# Substitutions in a minibinder against a PadR family regulator

The target is a DNA-binding transcriptional regulator of the PadR family.

Target sequence: MSNSNLIKGSLQTIILKLLEENEKMYGYEITQKVKELTAGEIKITEGALYPALHKLEAEGLLTTEIQQVDNRVRKYYSLTKDGQKEVSSKLAELQAFVENMQRIINPGLKPELGF

Starting binder sequence: SSNYLSARELFKISKSIAKANGVTITFEGGNNGDDDDDDDDDDDDDDDDDGDYSEEAQLAMPLALAALILMISEN

In silico complex, binder last:
């Protein structure tokens, strides 16, 4: 009923799904992937991204790994087992919303009381 | 049998809803209008849009999320 829960957790859902598909990613990589997939129409700032990553890590949904790449130290994020379960749960909620929207967008019908 | 919306169709719909309502789809969370929203006149001329969101705008964000999730899955 409340769509606000889908909106409030949306960045977390994006992060979890990206990490489900890509094994591990560092923060800049996450922002660039979203930008690429949407042709720049959706922007995730660092100011929104890192608090969400920290919250997900604190909840036990991701873990971190430090690697040195090209003389740079990068912090990679990966899903934990709990994170994998959480992305499935969040996607189920979203799927229910999408199915309801498909009825609204493509119903071909009006309210139908025989009266 | 083919009432399925593709990721691109969902994204186009979300953009259309957002554009019709003057809303940009972002997941930044940086702009809250709370500071500017302390004026008390909005209740007076409230047109049943809940401040920043119309009912259609509240649909645009979850649709954009769904579209993005599908795009991630495809790539």
């Amino acid at each position: 009923m409340s769509n606000s829960n889908l909106i409030k957790g949306s960045l977390q859902t994006i992060i979890l799904k990206l990490l489900e598909e890509n094994e591990k990613m560092y923060g800049y990589e996450i922002t660039q992937k979203v930008k690429e997939l949407t042709a720049g129409e959706i922007k995730i700032t660092e100011g929104a991204l890192y608090p969400a990553l920290h919250k997900l890590e604190a909840e036990g949904l991701l873990t971190t790994e430090i690697q040195q790449v090209d003389n740079r130290v990068r912090k990679y994020y990966s899903l934990t087992k709990d994170g994998q379960k959480e992305v499935s749960s969040k996607l189920a909620e979203l799927q229910a919303f999408v199915e309801n929207m498909q009825r609204i967008i493509n119903p071909g019908l009006k309210p139908e009381l025989g009266f | 049998s083919s009432n399925y919306l593709s990721a691109r169709e969902l994204f186009k719909i979300s953009k259309s809803i957002a554009k019709a309502n003057g809303v940009t789809i972002t997941f930044e969370g940086g702009n809250n209008g709370d500071d500017d929203d302390d004026d008390d006149d909005d209740d007076d001329d409230d047109d049943d849009d809940d401040g920043d969101y119309s009912e259609e705008a509240q649909l645009a964000m979850p649709l954009a999320l769904a579209a993005l999730i599908l795009m991630i899955s495809e790539n």

All structures and effects on binding described here are computed predictions, presumably reasonable estimates, and none has been measured.

## The binder's second helix and the loops before it

With lysine in place of Pro62, glutamine in place of Leu68 and asparagine in place of Ile69, predicted affinity falls sharply relative to the starting binder, which remains the reference. All three positions lie in the binder's second helix. Pro62 packs on target Leu6, Ile7 and Phe97, Leu68 on target Ile14 and Leu37, and Ile69 on target Thr13, Lys17 and Leu91. The variant has no reliable pose, plausibly because polar groups are costly to bury against this largely hydrophobic surface.

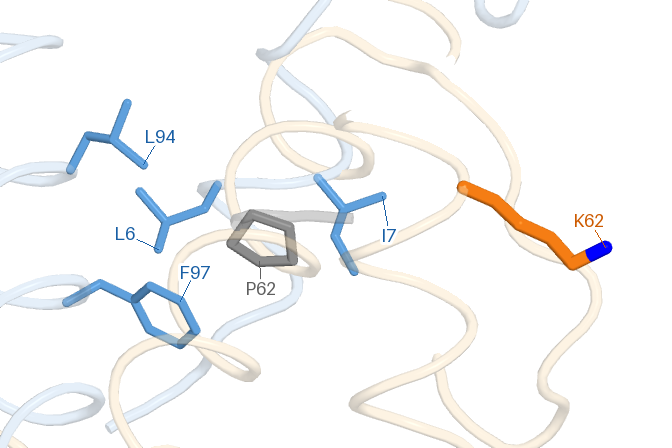
Lysine in place of binder Pro62, overlaid on the earlier pose near target Leu6, Ile7, Leu94 and Phe97, with the old side chain gray, the new one orange and target residues blue. Dashes in these pictures mark polar contacts in a single prediction; only those that persist from model to model count as bonds in the text.

The next design tries serine in place of Ala66 alone, and modeled binding drops. In the reference, this second-helix alanine rests on target Leu94, whereas the variant cannot be placed with confidence. Even a small hydroxyl group appears unwelcome here, perhaps because it finds no hydrogen-bond partner.

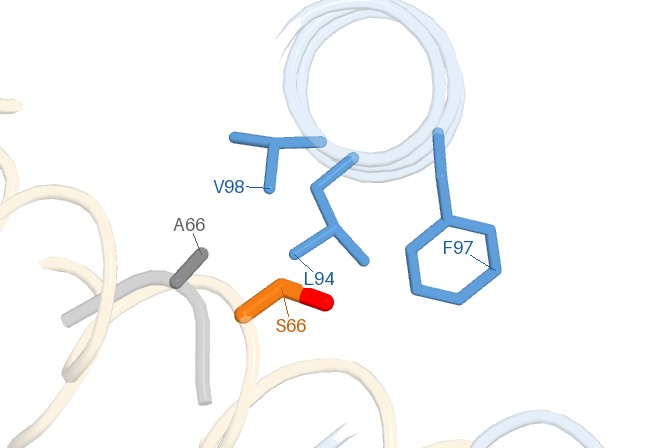
Serine in place of binder Ala66, with target Leu94, Phe97 and Val98.

Glycine in place of Asn3, together with glutamate in place of Met71, appears to impair binding. Asn3, in the amino-terminal loop, only grazes target Asn106, while Met71 in the second helix packs on target Leu37. The new pose is uncertain. A charge beside that leucine is the likelier cause, although the substitutions are not tested separately.

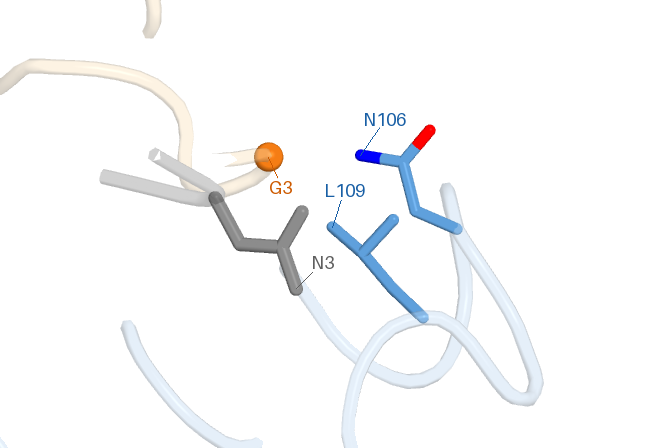
Glycine in place of binder Asn3, with target Asn106 and Leu109.

When the binder receives tyrosine in place of Asp45 and alanine in place of Pro62, predicted affinity rises, and this design becomes the reference. Position 45, in the long loop between the helices, makes no steady contact with either side chain. Ala62 retains target Phe97 but gives up proline's contacts with target Leu6 and Ile7.

The pose also shifts. Binder Leu5 gains a backbone hydrogen bond to target Gln102, binder Leu10 packs on that glutamine, and binder Phe27 reaches target Ile7. Binder Phe11 loses target Glu41, and binder Leu65 loses target Ile14 and Leu94. Alanine suits a helix better than proline and may let it settle differently, but a contribution from the tyrosine cannot be excluded.

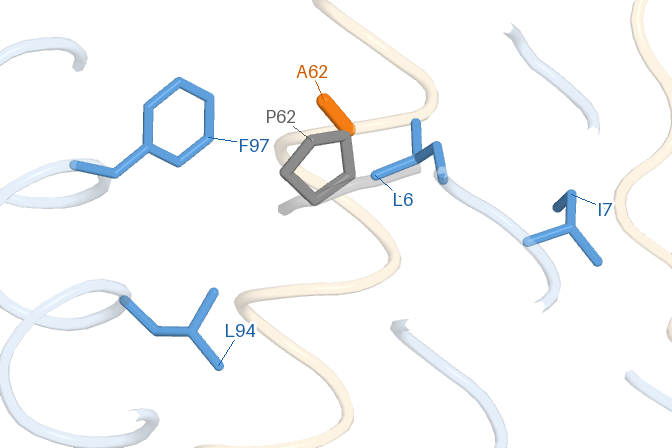
Alanine in place of binder Pro62, with target Leu6, Ile7, Leu94 and Phe97.

## The helical faces near target Ile14 and Lys17

With tyrosine in place of Phe11 and tryptophan in place of Ile72, modeled binding drops steeply. Phe11, in the first helix, packs on target Thr38 and Ile42, and Ile72, in the second, sits among target Ile14, Lys17, Leu18 and Leu37. No dependable pose emerges. Both substitutions add bulk at sites that may already be full.

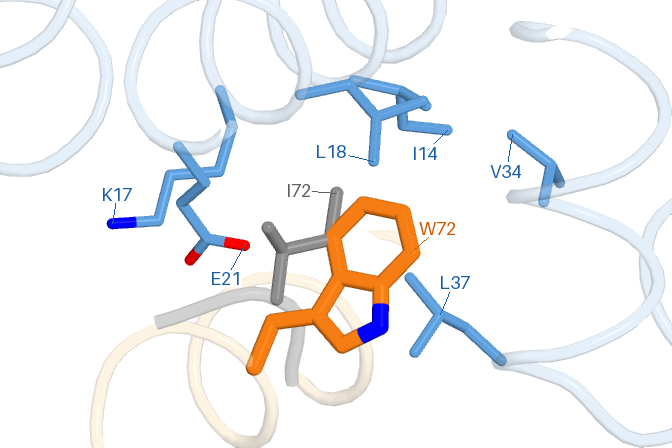
Tryptophan in place of binder Ile72, with target Ile14, Lys17, Leu18, Glu21, Val34 and Leu37.

Modeling histidine in place of Ile69 and isoleucine in place of Asn75 suggests severely impaired binding. Ile69 now lies against target Thr13, Ile14, Lys17 and Leu94, while the terminal Asn75 only brushes target Leu37. The variant's placement is unresolved. This second setback involving a polar residue at 69 suggests a preference for an aliphatic side chain there.

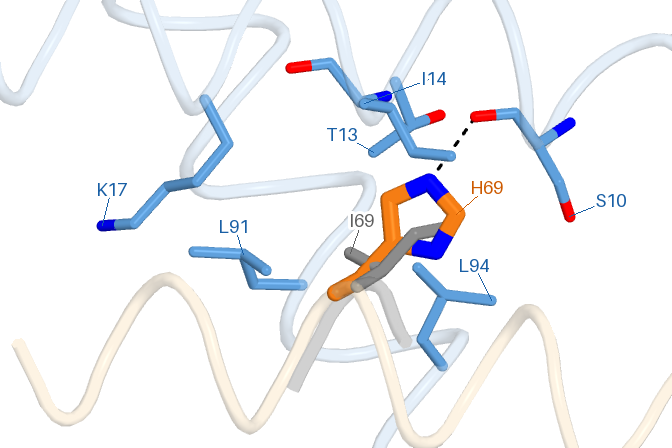
Histidine in place of binder Ile69, with target Ser10, Thr13, Ile14, Lys17, Leu91 and Leu94.

Introducing lysine in place of Tyr4, arginine in place of Leu65 and tyrosine in place of Ile72 lowers predicted affinity greatly. In the reference, the loop residue Tyr4 packs on target Glu112 and the helical Leu65 on target Leu6 and Ser10. These contacts cannot be followed in the variant, whose pose is unreliable. A buried arginine could account for the loss, as could another aromatic ring crowding the site of Ile72 beside target Leu18.

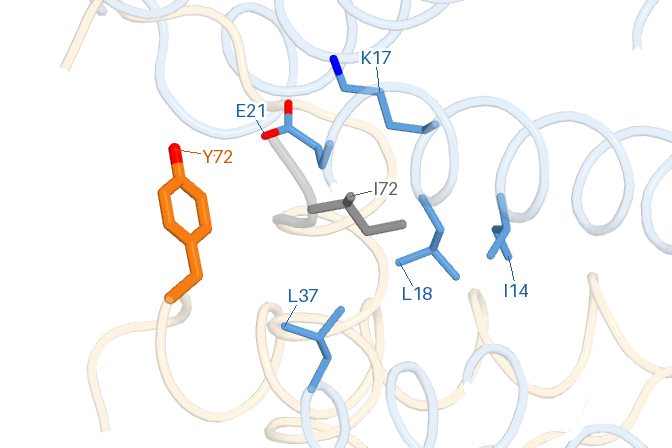
Tyrosine in place of binder Ile72, overlaid on the earlier pose near target Ile14, Lys17, Leu18, Glu21 and Leu37.

## The loops and adjoining helix positions

The next design tries glutamate in place of Leu5, alanine in place of Gly29 and phenylalanine in place of Tyr53, all in loops, and computed binding drops. Leu5 makes the backbone hydrogen bond to target Gln102, Gly29 skims target Thr45, Gly47 and Ala48, and Tyr53 packs on target Asn3. The variant gives no trustworthy pose, and the old contacts do not single out a cause.

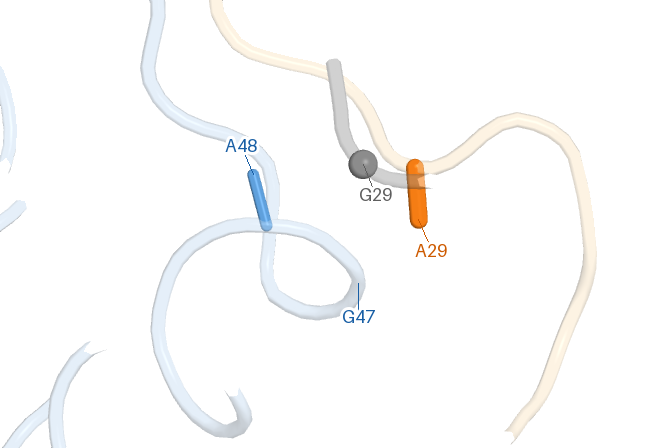
Alanine in place of binder Gly29, with target Gly47 and Ala48.

Isoleucine in place of Arg8, asparagine in place of Asp35 and glutamate in place of Ala62 together appear to weaken binding. Position 8, in the first helix, loses its faint contact with target Leu37, and loop position 35 still has no stable partner. Glu62 packs on target Leu6 as well as Phe97, but the added contact brings a carboxylate to nonpolar side chains, which probably costs more than it returns.

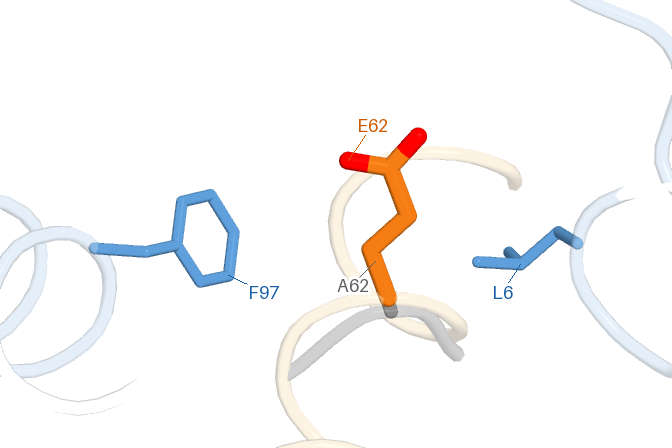
Glutamate in place of binder Ala62, with target Leu6 and Phe97.

With glutamine in place of Gly30, predicted affinity holds about level, and the reference is kept. Both residues merely graze target Gly47, so this loop position seems to have room for a side chain but little for it to engage.

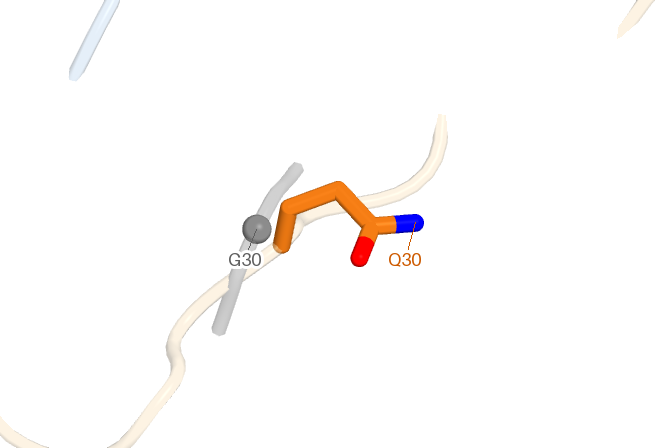
Glutamine in place of binder Gly30, with no target residue near enough to be drawn.

When lysine in place of Ile25 is tried with methionine in place of Leu70, modeled binding drops heavily. Ile25, in the long loop, packs on target Ile42, and Leu70, in the second helix, on target Leu91, Gln95 and Val98. The complex is no longer confidently modeled. Lysine puts a charge at a hydrophobic contact and is the more drastic change, though the flexible methionine may also fit less well.

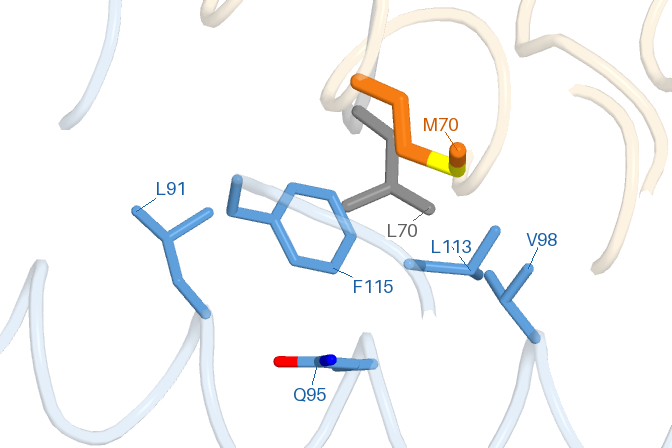
Methionine in place of binder Leu70, with target Leu91, Gln95, Val98, Leu113 and Phe115.

Modeled on its own, isoleucine in place of Asp48 appears to enhance binding, and it is carried into the new reference. The aspartate, in the acidic stretch of the long loop, has no lasting contact, whereas isoleucine packs on target Ile7. Binder Phe11, Thr26 and Tyr45 also gain contacts with target Glu41, Lys43 and Pro51, respectively, while binder Phe27, Met61 and Leu65 lose those with target Ile7, Asn3 and Leu6. The branched side chain probably gives the loop a hydrophobic anchor.

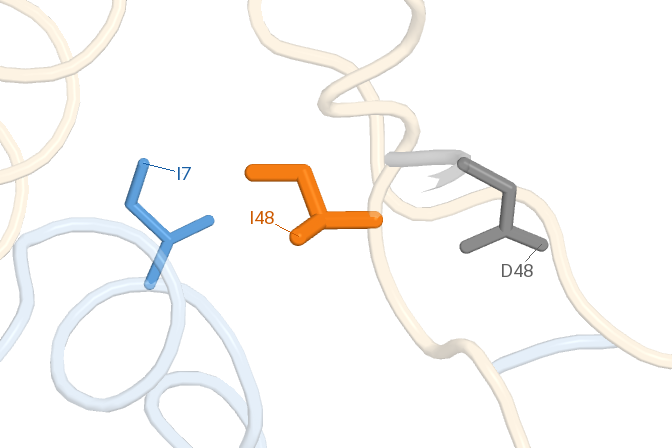
Isoleucine in place of binder Asp48, with target Ile7.

With tyrosine in place of Asp43 and lysine in place of Leu70, predicted affinity falls sharply. Loop position 43 loses a marginal contact with target Lys55, and Lys70 does not maintain leucine's packing on target Val98. Binder Asn3, Tyr4 and Tyr45 also part from target Leu109, Gln102 and Pro51, although binder Asn75 gains target Leu37. Both designs that replace Leu70 fare poorly, consistent with a preference for leucine, but neither isolates it.

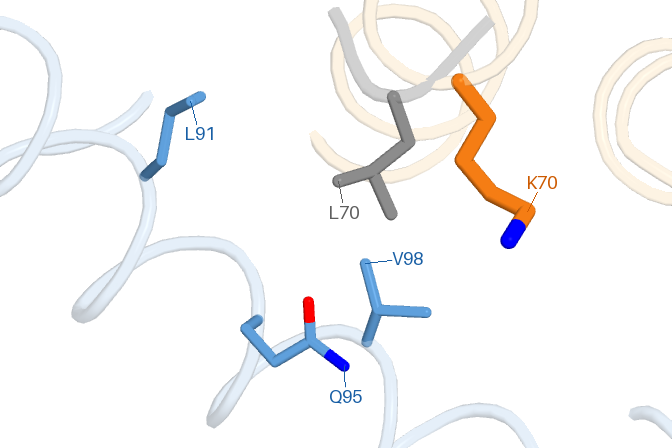
Lysine in place of binder Leu70, with target Leu91, Gln95 and Val98.

## The first helix and the loops around it

The next design tries methionine in place of Lys15, alanine in place of Gly29 and lysine in place of Asp52. Modeled binding rises, and all three enter the reference. In the first helix, Met15 gives up lysine's salt bridge to target Glu41 and only lightly touches that residue and target Ile42. Ala29 turns a glancing contact with target Gly47 into packing, while loop position 52 remains without a steady partner. The added methyl group may help, but Ala29 also appears in an earlier design predicted to bind less well, so the gain belongs to the combination.

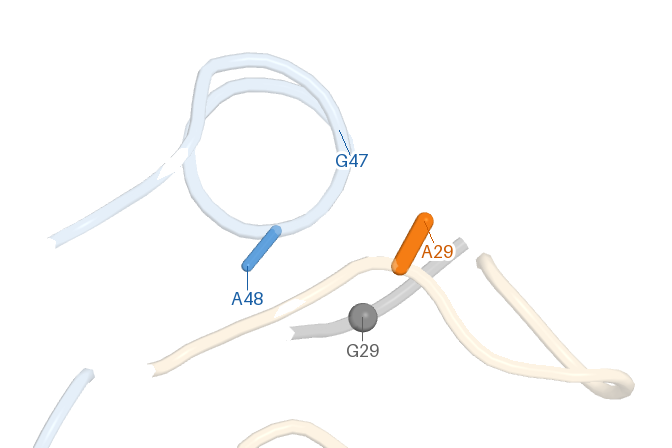
Alanine in place of binder Gly29, with target Gly47 and Ala48.

Aspartate in place of Asn3, valine in place of Phe11 and aspartate in place of Gln58 appear to impair binding severely. Position 3 loses target Leu109. Phe11 spans target Thr38, Glu41 and Ile42, but valine scarcely reaches Thr38, suggesting that it is too short. Position 58, in the second helix, stays marginal near target Asn3 and Ile7. Binder Met15 gains packing on target Glu41, while binder Asp50 loses target Ser4 and Ile7, and binder Ala62 loses target Asn3.

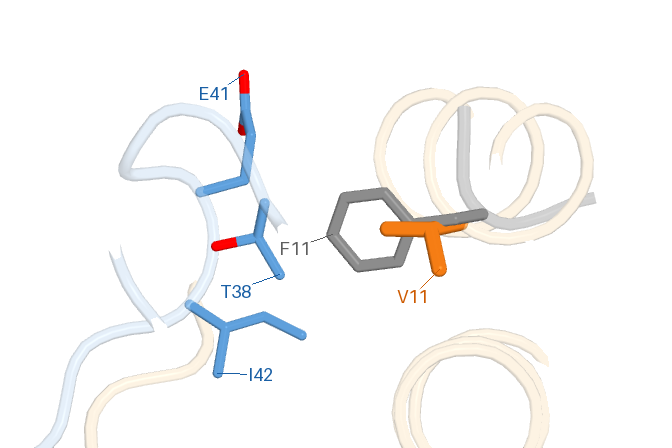
Valine in place of binder Phe11, with target Thr38, Glu41 and Ile42.

When the binder carries proline in place of Ser1, glutamate in place of Leu10 and asparagine in place of Asp50, predicted affinity falls. Position 1 has no steady contact in either form. In the first helix, Glu10 trades leucine's packing on target Val98 and Gln102 for a hydrogen bond to Gln102. Asn50, in the long loop, keeps target Ile7 but loses aspartate's packing and hydrogen bond with target Ser4. Elsewhere, binder Met15 displaces Phe11 as a partner of target Glu41, and binder Ala66 gains target Leu94. The new hydrogen bond seems not to repay the lost packing.

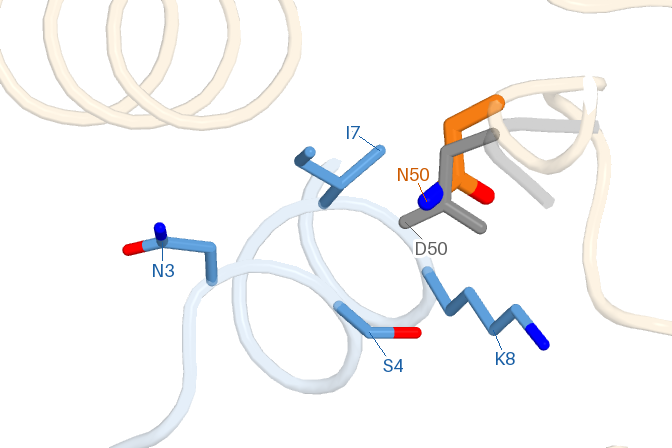
Asparagine in place of binder Asp50, with target Asn3, Ser4, Ile7 and Lys8.

With leucine in place of Ser2 and aspartate in place of Glu28, modeled binding holds roughly steady, and neither loop substitution is retained. Leu2 gains a faint contact with target Leu109, and Asp28 packs on target Thr45, which glutamate only brushes. Binder Thr26 loses target Lys43, so these small changes may cancel.

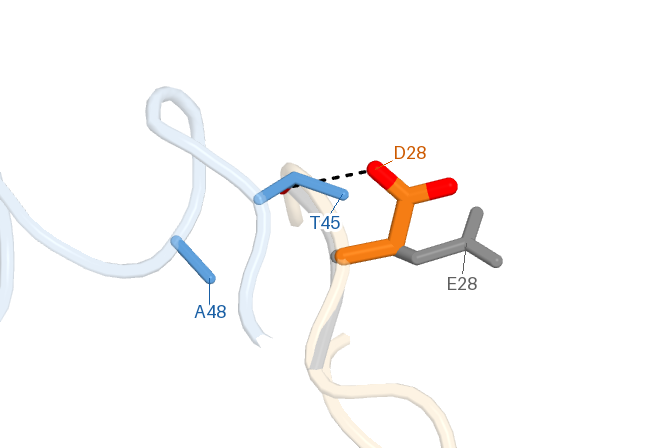
Aspartate in place of binder Glu28, with target Thr45 and Ala48.

Valine in place of Asp50, modeled with glutamine in place of Asn75, appears to enhance binding, and the design becomes the reference. Val50 forgoes the hydrogen bond to target Ser4 but still packs on Ser4 and Ile7. Gln75 lightly touches target Glu21, Lys33 and Leu37, where asparagine has no stable contact. Unlike the asparagine tried at 50, valine offers a nonpolar surface to target Ile7, which may explain the gain, although Gln75 could share in it.

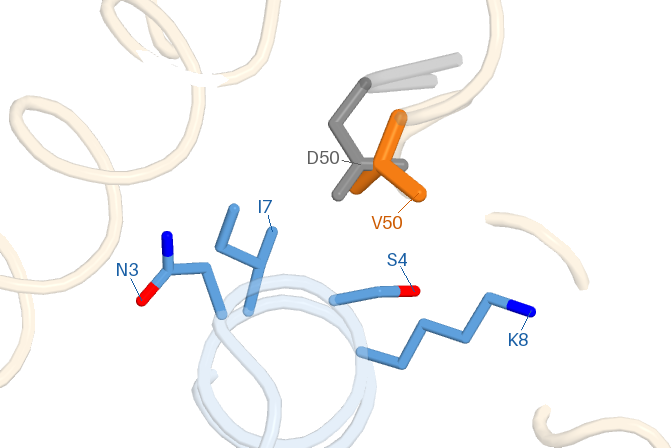
Valine in place of binder Asp50, with target Asn3, Ser4, Ile7 and Lys8.

## The complete interface

This last design is the best overall, with a confidently modeled interface and far stronger predicted binding than the start. It carries Met15, Ala29, Tyr45, Ile48, Val50, Lys52, Ala62 and Gln75.

Final binder sequence: SSNYLSARELFKISMSIAKANGVTITFEAGNNGDDDDDDDDDDDYDDIDVGKYSEEAQLAMALALAALILMISEQ

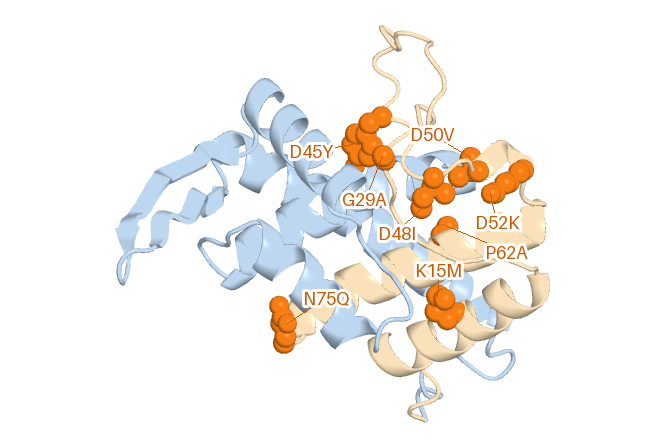
The final complex, with the target pale blue, the binder pale orange and side chains that differ from the start as orange spheres.

## What the target wants from a binder

The predictions favor a hydrophobic face on the binder's second helix. Leu59, Leu63 and the small Ala62 and Ala66 cover target Phe97, and Leu70 meets target Val98. Leu65, Leu68, Ile69, Met71 and Ile72 follow the target surface from Ile7 through Ile14 and Leu18 to Leu37, with binder Ser73 hydrogen-bonding to target Lys17.

Outside that helix, the favored arrangement has binder Leu10 on target Val98, and binder Phe11, Ile25 and Phe27 around target Ile42. Backbone hydrogen bonds join binder positions 25 and 27 to target Lys43 and Thr45, and binder Lys19 forms a salt bridge with target Glu41. In the acidic loop, branched nonpolar residues at 48 and 50 suit target Ile7.

The predictions disfavor polar or charged side chains at the hydrophobic contacts, aromatic rings at 72, and either tyrosine or valine at 11. Most of these inferences rest on combined substitutions. The cleanest evidence is for keeping alanine over serine at 66 and choosing isoleucine over aspartate at 48.